# Substitutions in a nanobody against a Kazal-like domain

How can a nanobody hold a surface that mixes nonpolar side chains, exposed backbone and charges of both signs? Nonpolar groups need a close fit, while polar groups need partners to replace the water they give up. That is the problem posed by this Kazal-like domain-containing protein from Bacteroidota. All structures and binding effects here are model predictions, and experiments might show something different.

Target sequence: MKKFLSLLALPLLLAACQRETAPTSDCIDTSKIRKDAMCTMEYAPVCGCDGKTYGNACQATNAGVTKFTQGACAGQ

Starting nanobody: QVQLQESGGGLVQPGGSLRLSCAASGTPFGLYYAGWYRQAPGKERELVASITYGGNALYAESVEGRFTISRDNVKNTLYLQMNSLKPEDTAMYYCRDLMTGSWGQGTQVTVSS

The two are predicted to dock like this:
């Protein structure tokens, strides 16, 4: 009768997927995000470089958007 | 009531540079959100660049990398540095207080050989 000692040391992965937060993209600068900043209620839409329509430039800026095209995004 | 006065427009050759200024008065706390708009002949007025009180800038893709918006909070003045100017940049340029919606009178920029 053979005794099998089944000790699986759980591989504690120190796979620190130490993904440092990726640098900001060319479009979104996360250091510029302001969730609580006030914007005017003017509707003057811009299409952010992220492909989202923002109601005005203030809203795009507070979402961290760095560049835009005029008007709502196509199909919006 | 805020009053806005633009200056620095003119005629330049393609590839040239201009610096626009917008002096603001009639506001005890200065500009919070401000921007530059332009209107080319036969087109609607469009936002070129804006800047928050904290200095966060947003640019139209058509001018990104060529234009720089800035502000001097001591002088209560908004600037637009325009480099590598192209004929399609020809327009009347307007300063705007984005919090109140007030407009300046405009300054003409003409880029032509």
């Amino acid at each position: 009768m053979k005794k099998f000692l089944s000790l699986l040391a759980l591989p504690l992965l120190l796979a620190a997927c130490q993904r440092e937060t990726a640098p900001t993209s060319d479009c979104i600068d996360t250091s510029k995000i302001r969730k609580d900043a006030m914007c005017t209620m003017e509707y003057a839409p811009v299409c952010g470089c992220d492909g989202k329509t923002y109601g005005n430039a203030c809203q795009a800026t507070n979402a961290g958007v760095t560049k835009f095209t005029q008007g709502a995004c196509a199909g919006q | 009531q805020v009053q806005l006065q633009e200056s620095g427009g003119g005629l330049v050759q393609p590839g040239g540079s201009l610096r626009l200024s917008c002096a603001a008065s009639g506001t005890p706390f200065g500009l919070y959100y401000a921007g530059w708009y332009r209107q080319a002949p036969g087109k609607e007025r469009e936002l070129v660049a804006s800047i928050t009180y904290g200095g966060n800038a947003l640019y139209a893709e058509s001018v990104e990398g060529r234009f720089t918006i800035s502000r001097d909070n001591v002088k209560n003045t908004l600037y637009l540095q325009m480099n590598s100017l192209k004929p399609e940049d020809t327009a009347m340029y307007y300063c705007r207080d984005l919090m109140t919606g007030s407009w300046g009178q405009g300054t003409q920029v003409t880029v032509s050989s």

Numbering is sequential along each chain, with no antibody scheme applied. Residues belong to the binder unless assigned to the target.

At the start, CDR2 and nearby framework residues lie along the target's Val65 to Gln70, a loop running into a strand. CDR1 meets a target helix, and CDR3 reaches target Glu42. Each mutant is made from the best design so far, the incumbent, and compared with it.

## Histidine in place of Arg96

How does this CDR3 substitution compare with the start?

Result: The mutant is less likely to bind, by the model. Arg96 forms a salt bridge with target Glu42, and with histidine the complex cannot be placed reliably. Histidine is shorter and mostly uncharged, so it probably cannot maintain the pairing.

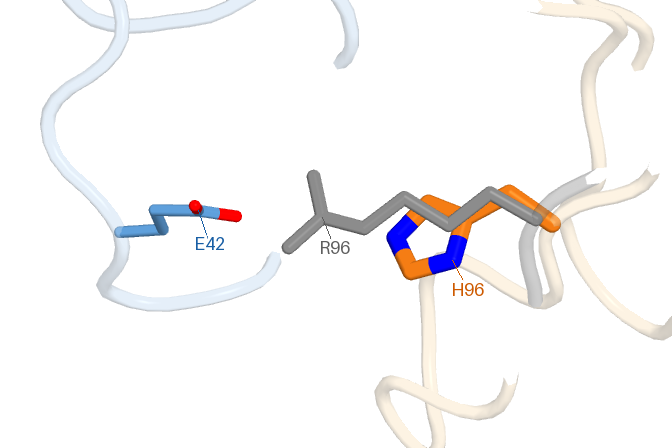
Histidine in place of Arg96 near target Glu42, with the old side chain gray, the new one orange and target residues blue. These views use one predicted model apiece and draw its polar contacts as dashes; the text follows the consensus of the predictions, so the two can differ.

## Leucine in place of Tyr33, threonine in place of Leu58, phenylalanine in place of Tyr59

What follows from changing CDR1 and CDR2 together?

Result: The mutant scores far below the incumbent, and its binding mode is uncertain. In the incumbent, Tyr33 rests on target Cys58 and hydrogen-bonds to target Asn62. Leu58 nestles against target Ala57 and Val65 through Phe68, and Tyr59 pairs its backbone with target Thr66 and Phe68. Reduced nonpolar packing may contribute, but no substitution can be singled out.

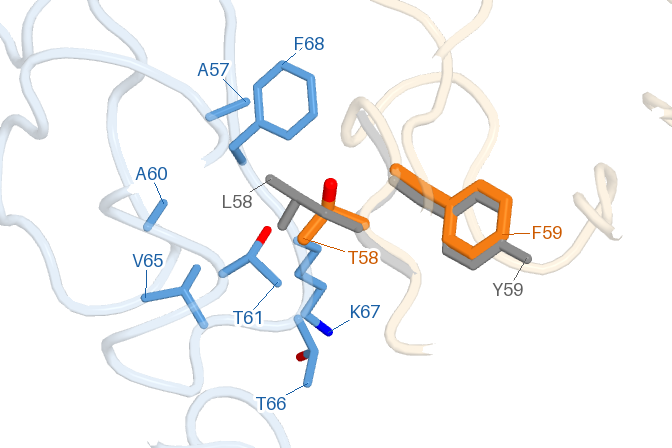
Threonine at 58 and phenylalanine at 59, laid onto the earlier pose near target Val65 to Phe68.

## Arginine in place of Tyr33

What does a positive charge do at this CDR1 position?

Result: The mutant underperforms in silico. No dependable pose emerges to replace the one in which Tyr33 touches target Cys58 and Asn62. A flexible, charged chain plausibly covers this helix less well than a flat ring.

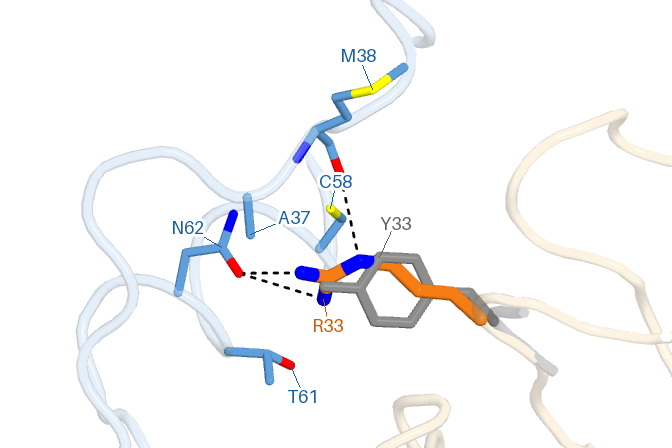
Arginine in place of Tyr33 near target Cys58, Thr61 and Asn62.

## Isoleucine in place of Leu58

How does an isomer fare at this CDR2 position?

Result: The mutant scores far above the start and becomes the incumbent. Isoleucine keeps leucine's contacts with target Val65, Thr66, Lys67 and Phe68, but touches target Ala60 instead of Ala57. The two side chains match in size, so the likely cause is shape: branching nearer the backbone seems to suit the space between the target's helix and strand.

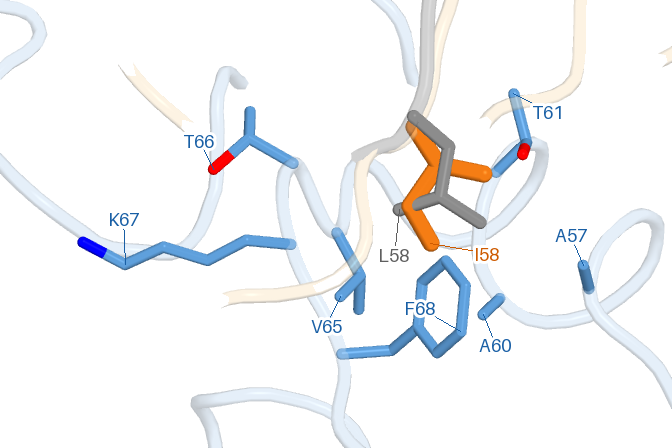
Isoleucine in place of Leu58 among target Ala57, Ala60 and Val65 to Phe68.

## Leucine in place of Tyr33, glycine in place of Ile58, tyrosine in place of Arg96

What happens when every CDR changes at once?

Result: The mutant is expected to be a much weaker binder, and it has no trustworthy pose. The substitutions remove Ile58's packing, Arg96's charge and the Tyr33 hydroxyl, which in this incumbent bonds to the backbone of target Cys58. Their separate costs are unknown.

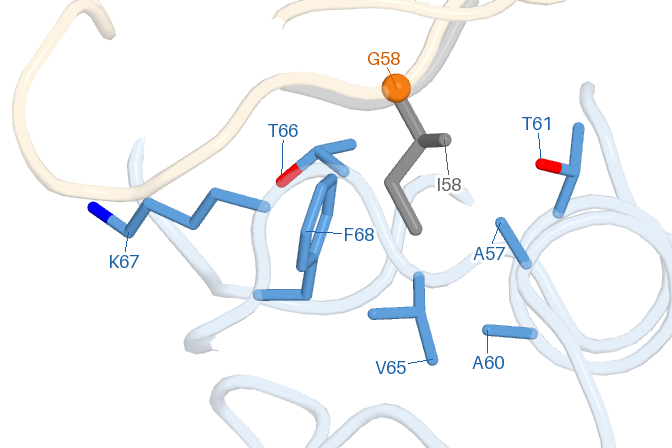
Glycine in place of Ile58, laid onto the earlier pose near target Ala60, Val65 and Phe68.

## Isoleucine in place of Arg96

How does a branched hydrocarbon fare in CDR3?

Result: The predicted effect is negative. The salt bridge to target Glu42 disappears, and isoleucine finds no lasting contact of its own. A short nonpolar chain presumably has little to offer a carboxylate.

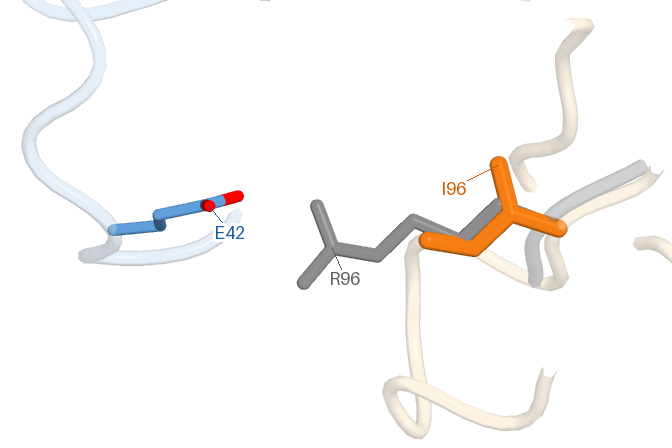
Isoleucine in place of Arg96 near target Glu42.

## Glutamate in place of Gly54

What does adding an acidic side chain to CDR2 do?

Result: The mutant outperforms the incumbent in silico and replaces it. Glycine has no persistent contact, whereas glutamate lies against target Arg34 and forms a salt bridge with it. The gain probably comes from engaging this loop's positive charge while keeping the existing interface.

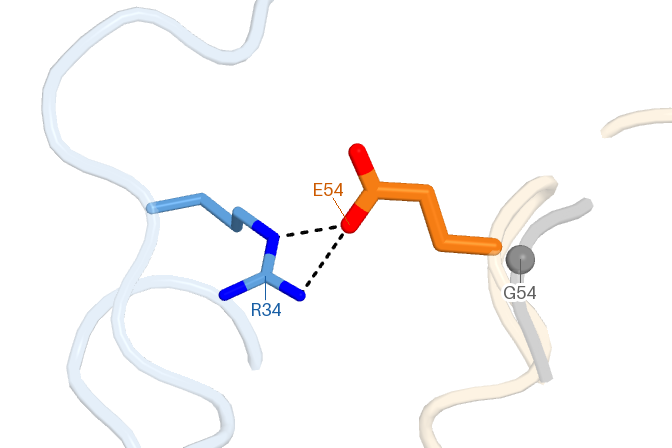
Glutamate in place of Gly54 near target Arg34.

## Phenylalanine in place of Tyr33

What is the effect of removing this CDR1 hydroxyl?

Result: The predicted effect is about neutral, so the incumbent keeps tyrosine. The hydrogen bond to the backbone of target Cys58 goes, but the ring still rests on that residue. This suggests that the ring supplies most of the position's value.

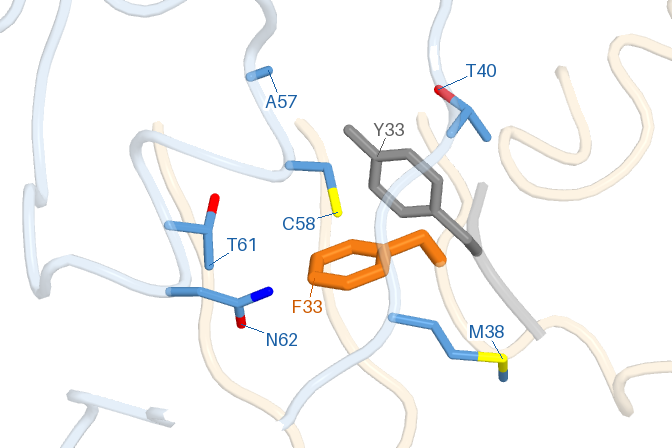
Phenylalanine in place of Tyr33 near target Ala57, Cys58, Thr61 and Asn62.

## Lysine in place of Ile58

How does a long, basic side chain fare here?

Result: By the model, the mutant is far less likely to bind, and its placement is unresolved. Isoleucine sits among target Ala60, Val65 and Phe68. Lysine would bring an unbranched chain and a charge into these nonpolar surroundings, close to target Lys67, which is probably a poor match.

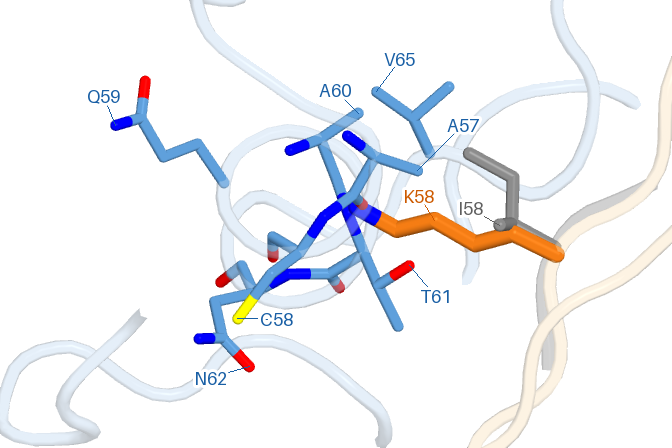
Lysine in place of Ile58, laid onto the earlier pose near target Ala57, Ala60, Thr61 and Val65.

## Arginine in place of Glu54, tyrosine in place of Arg96, arginine in place of Met99

What comes of redistributing charge across CDR2 and CDR3?

Result: The mutant scores far below the incumbent. Arg54 puts a positive charge beside target Arg34, where glutamate supplies a salt bridge. Tyr96 offers target Glu42 a hydrogen bond instead of an ion pair, and position 99 only grazes target Thr40 either way. Losing both salt bridges is a plausible cause, though the shares cannot be separated.

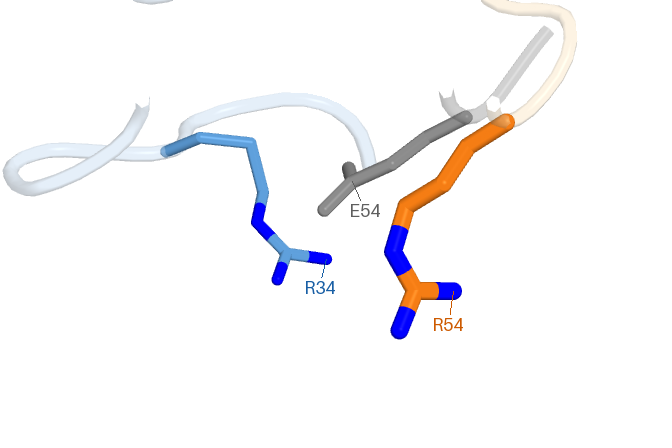
Arginine in place of Glu54 near target Arg34.

## Leucine in place of Ile58

How does the original residue fare now that Glu54 is present?

Result: The mutant underperforms by a wide margin in silico. Leucine again touches target Ala57 instead of Ala60, while retaining target Val65 through Phe68. The preference for isoleucine thus holds with or without Glu54, supporting the inference that shape matters here.

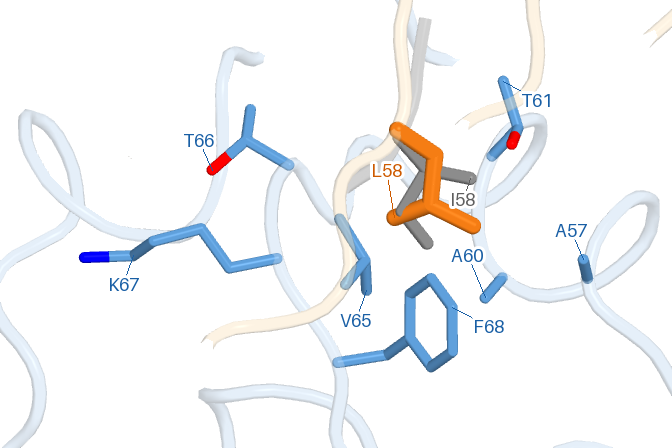
Leucine in place of Ile58 among target Ala57, Ala60 and Val65 to Phe68.

## Arginine in place of Ala57, phenylalanine in place of Tyr59, proline in place of Leu98

How do these CDR2 and CDR3 substitutions act together?

Result: The mutant is expected to be a weaker binder. Positions 57 and 98 merely brush the target before and after, and Phe59 keeps the backbone bonds to target Thr66 and Phe68. Elsewhere, however, Glu54 loses its salt bridge with target Arg34. That indirect loss may explain the decline, though which substitution causes it is unclear.

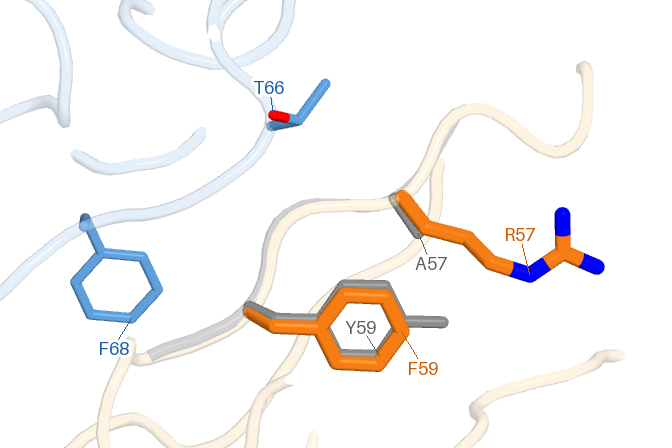
Phenylalanine at 59 and arginine at 57 near target Thr66 and Phe68.

## Glutamate in place of Arg96

What does reversing this CDR3 charge do?

Result: The predicted effect is strongly negative. The salt bridge with target Glu42 is gone, and the new side chain makes no stable contact. Repulsion between the acids could explain why the penalty exceeds that of uncharged isoleucine.

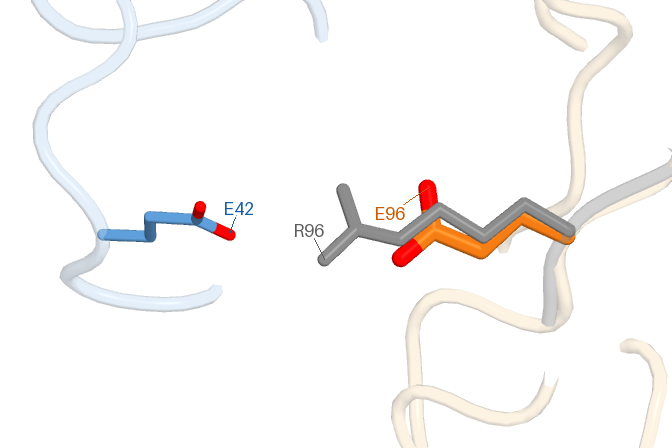
Glutamate in place of Arg96 near target Glu42.

## Phenylalanine in place of Ile58

How does an aromatic ring fare at this position?

Result: The mutant scores far below the incumbent, with no convincing pose. The rigid ring may be too bulky for the space isoleucine fills beside target Ala60, Val65 and Phe68. As with leucine, being hydrophobic appears insufficient.

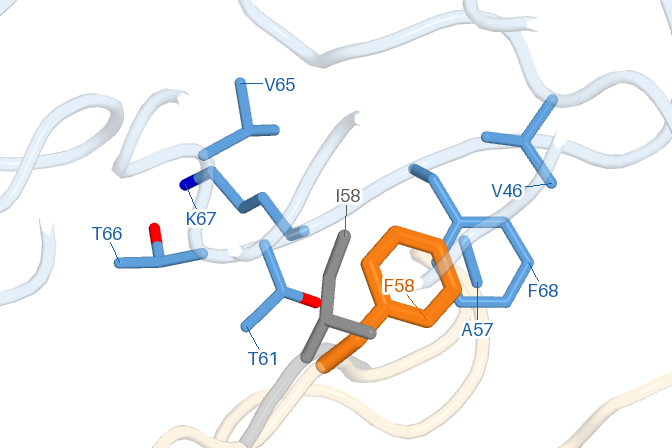
Phenylalanine in place of Ile58, laid onto the earlier pose near target Ala57, Thr61, Val65 and Phe68.

## Arginine in place of Tyr33, aspartate in place of Ser50, leucine in place of Arg96

What results from adding charges at 33 and 50 and removing one at 96?

Result: The mutant is much less likely to bind, by the model, which cannot settle on a pose. It gives up the ring on target Cys58 and the charge facing target Glu42, both changes of a kind already predicted to hurt alone. Ser50 only skims target Ala57, and aspartate's own effect there is unknown.

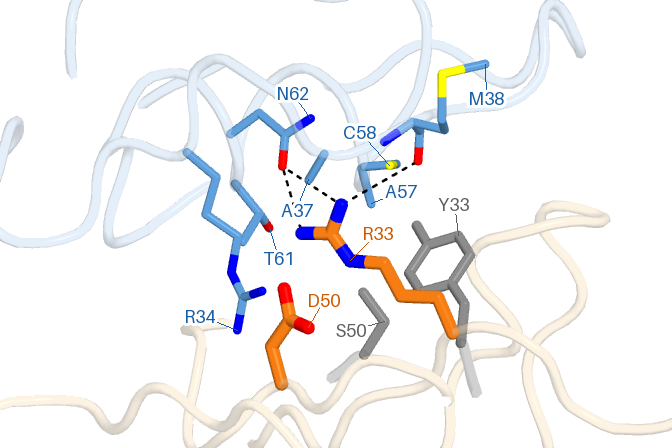
Arginine at 33 and aspartate at 50 near target Arg34, Ala57, Cys58 and Thr61.

## Serine in place of Glu54, proline in place of Ala57, asparagine in place of Tyr59

How does this reworking of CDR2 compare?

Result: The mutant greatly underperforms in silico. Ser54 loses hold of target Arg34, Pro57 no longer brushes target Val65 and Thr66, and Asn59 keeps the backbone bond to target Phe68 but loses the one to Thr66. Proline may distort the paired backbone, but it is not tested alone.

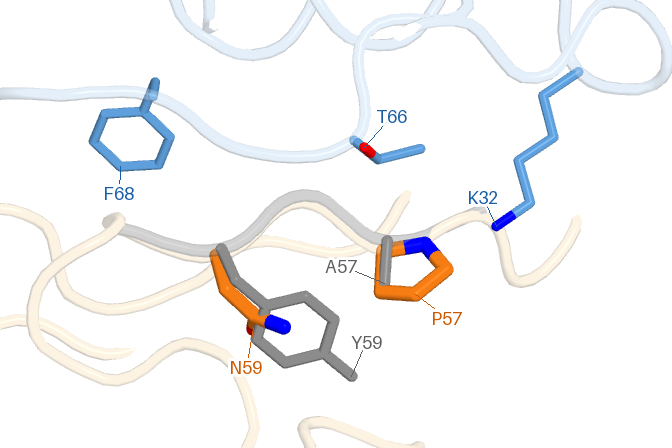
Asparagine at 59 and proline at 57 near target Lys32, Thr66 and Phe68.

## Aspartate in place of Tyr59

What does a small acid do at this CDR2 position?

Result: The mutant scores below the incumbent. Its backbone bonds to target Thr66 and Phe68 persist, and Asp59 gains contact with target Lys67 while the binder's Glu64 loses it. The acid may simply displace an existing partner, and the missing ring may have supported the binder's own structure. The contacts alone do not settle the cause.

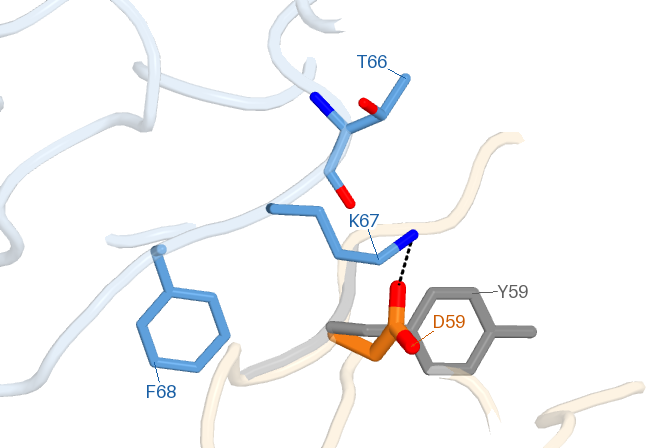
Aspartate in place of Tyr59 near target Thr66, Lys67 and Phe68.

## Phenylalanine in place of Tyr33, serine in place of Thr52, methionine in place of Leu98

What is the combined effect of a conservative substitution in each CDR?

Result: The mutant is expected to be a stronger binder and becomes the incumbent, with all three substitutions. Phe33 lacks tyrosine's hydrogen bond but spreads across target Ala57, Cys58 and Thr61. Ser52 gives up threonine's contact with target Thr61. Met98 lightly touches target Thr40 and Ala57, where leucine brushes Thr40 and Glu42.

Phenylalanine alone is about neutral, so the gain seems to need at least one other substitution. Perhaps the smaller serine lets the ring settle against the helix.

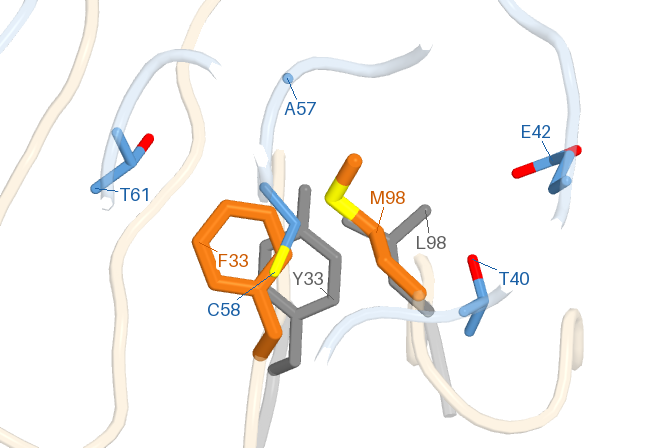
Phenylalanine at 33 and methionine at 98 near target Thr40, Glu42, Ala57, Cys58 and Thr61.

## Serine in place of Phe29, arginine in place of Gly30, serine in place of Thr100

How do these CDR1 and CDR3 substitutions compare?

Result: The mutant scores about level with the incumbent and is not carried forward. None of these positions holds a sustained target contact before or after, which probably explains the tolerance.

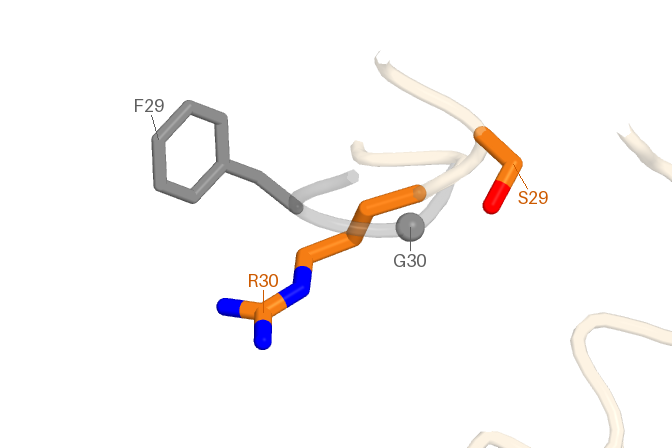
Serine at 29 and arginine at 30, with the old binder laid onto the new pose and no target residue close enough to draw.

## What this target wants from a binder

The best design carries Phe33, Ser52, Glu54, Ile58 and Met98. It scores far above the start, and its interface is predicted with confidence.

Final nanobody: QVQLQESGGGLVQPGGSLRLSCAASGTPFGLYFAGWYRQAPGKERELVASISYEGNAIYAESVEGRFTISRDNVKNTLYLQMNSLKPEDTAMYYCRDMMTGSWGQGTQVTVSS

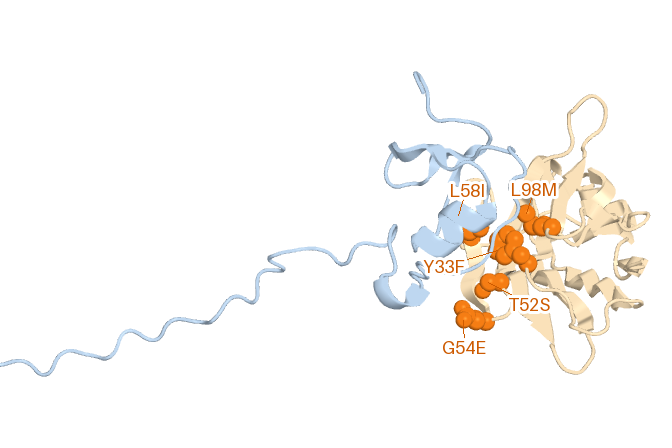
The whole final complex, with the target pale blue, the binder pale orange and side chains that differ from the start as orange spheres.

The predictions favor isoleucine at 58, fitted against target Ala60 and Val65 through Phe68. Leucine, phenylalanine and lysine are all expected to be much weaker there. At 33 they favor an aromatic ring on the target helix around Cys58, with the hydroxyl optional and phenylalanine doing best alongside Ser52 and Met98.

They also favor complementary charges: Glu54 for target Arg34, and Arg96 for target Glu42. Every replacement tried alone at 96 has a negative predicted effect, charge reversal especially.

Backbone hydrogen bonds from Tyr59, Glu61 and Leu47 hold the target's Thr66, Phe68 and Gln70, supported by packing from Glu46, Ala60 and Glu64. Tyr32 on target Met38, Asn56 on target Lys32 and Met99 on target Thr40 complete the modelled interface, though their individual worth is untested.

The predictions argue against arginine at 33, aspartate at 59, reshaping the side chain at 58, and putting like charges opposite the target's Arg34 or Glu42.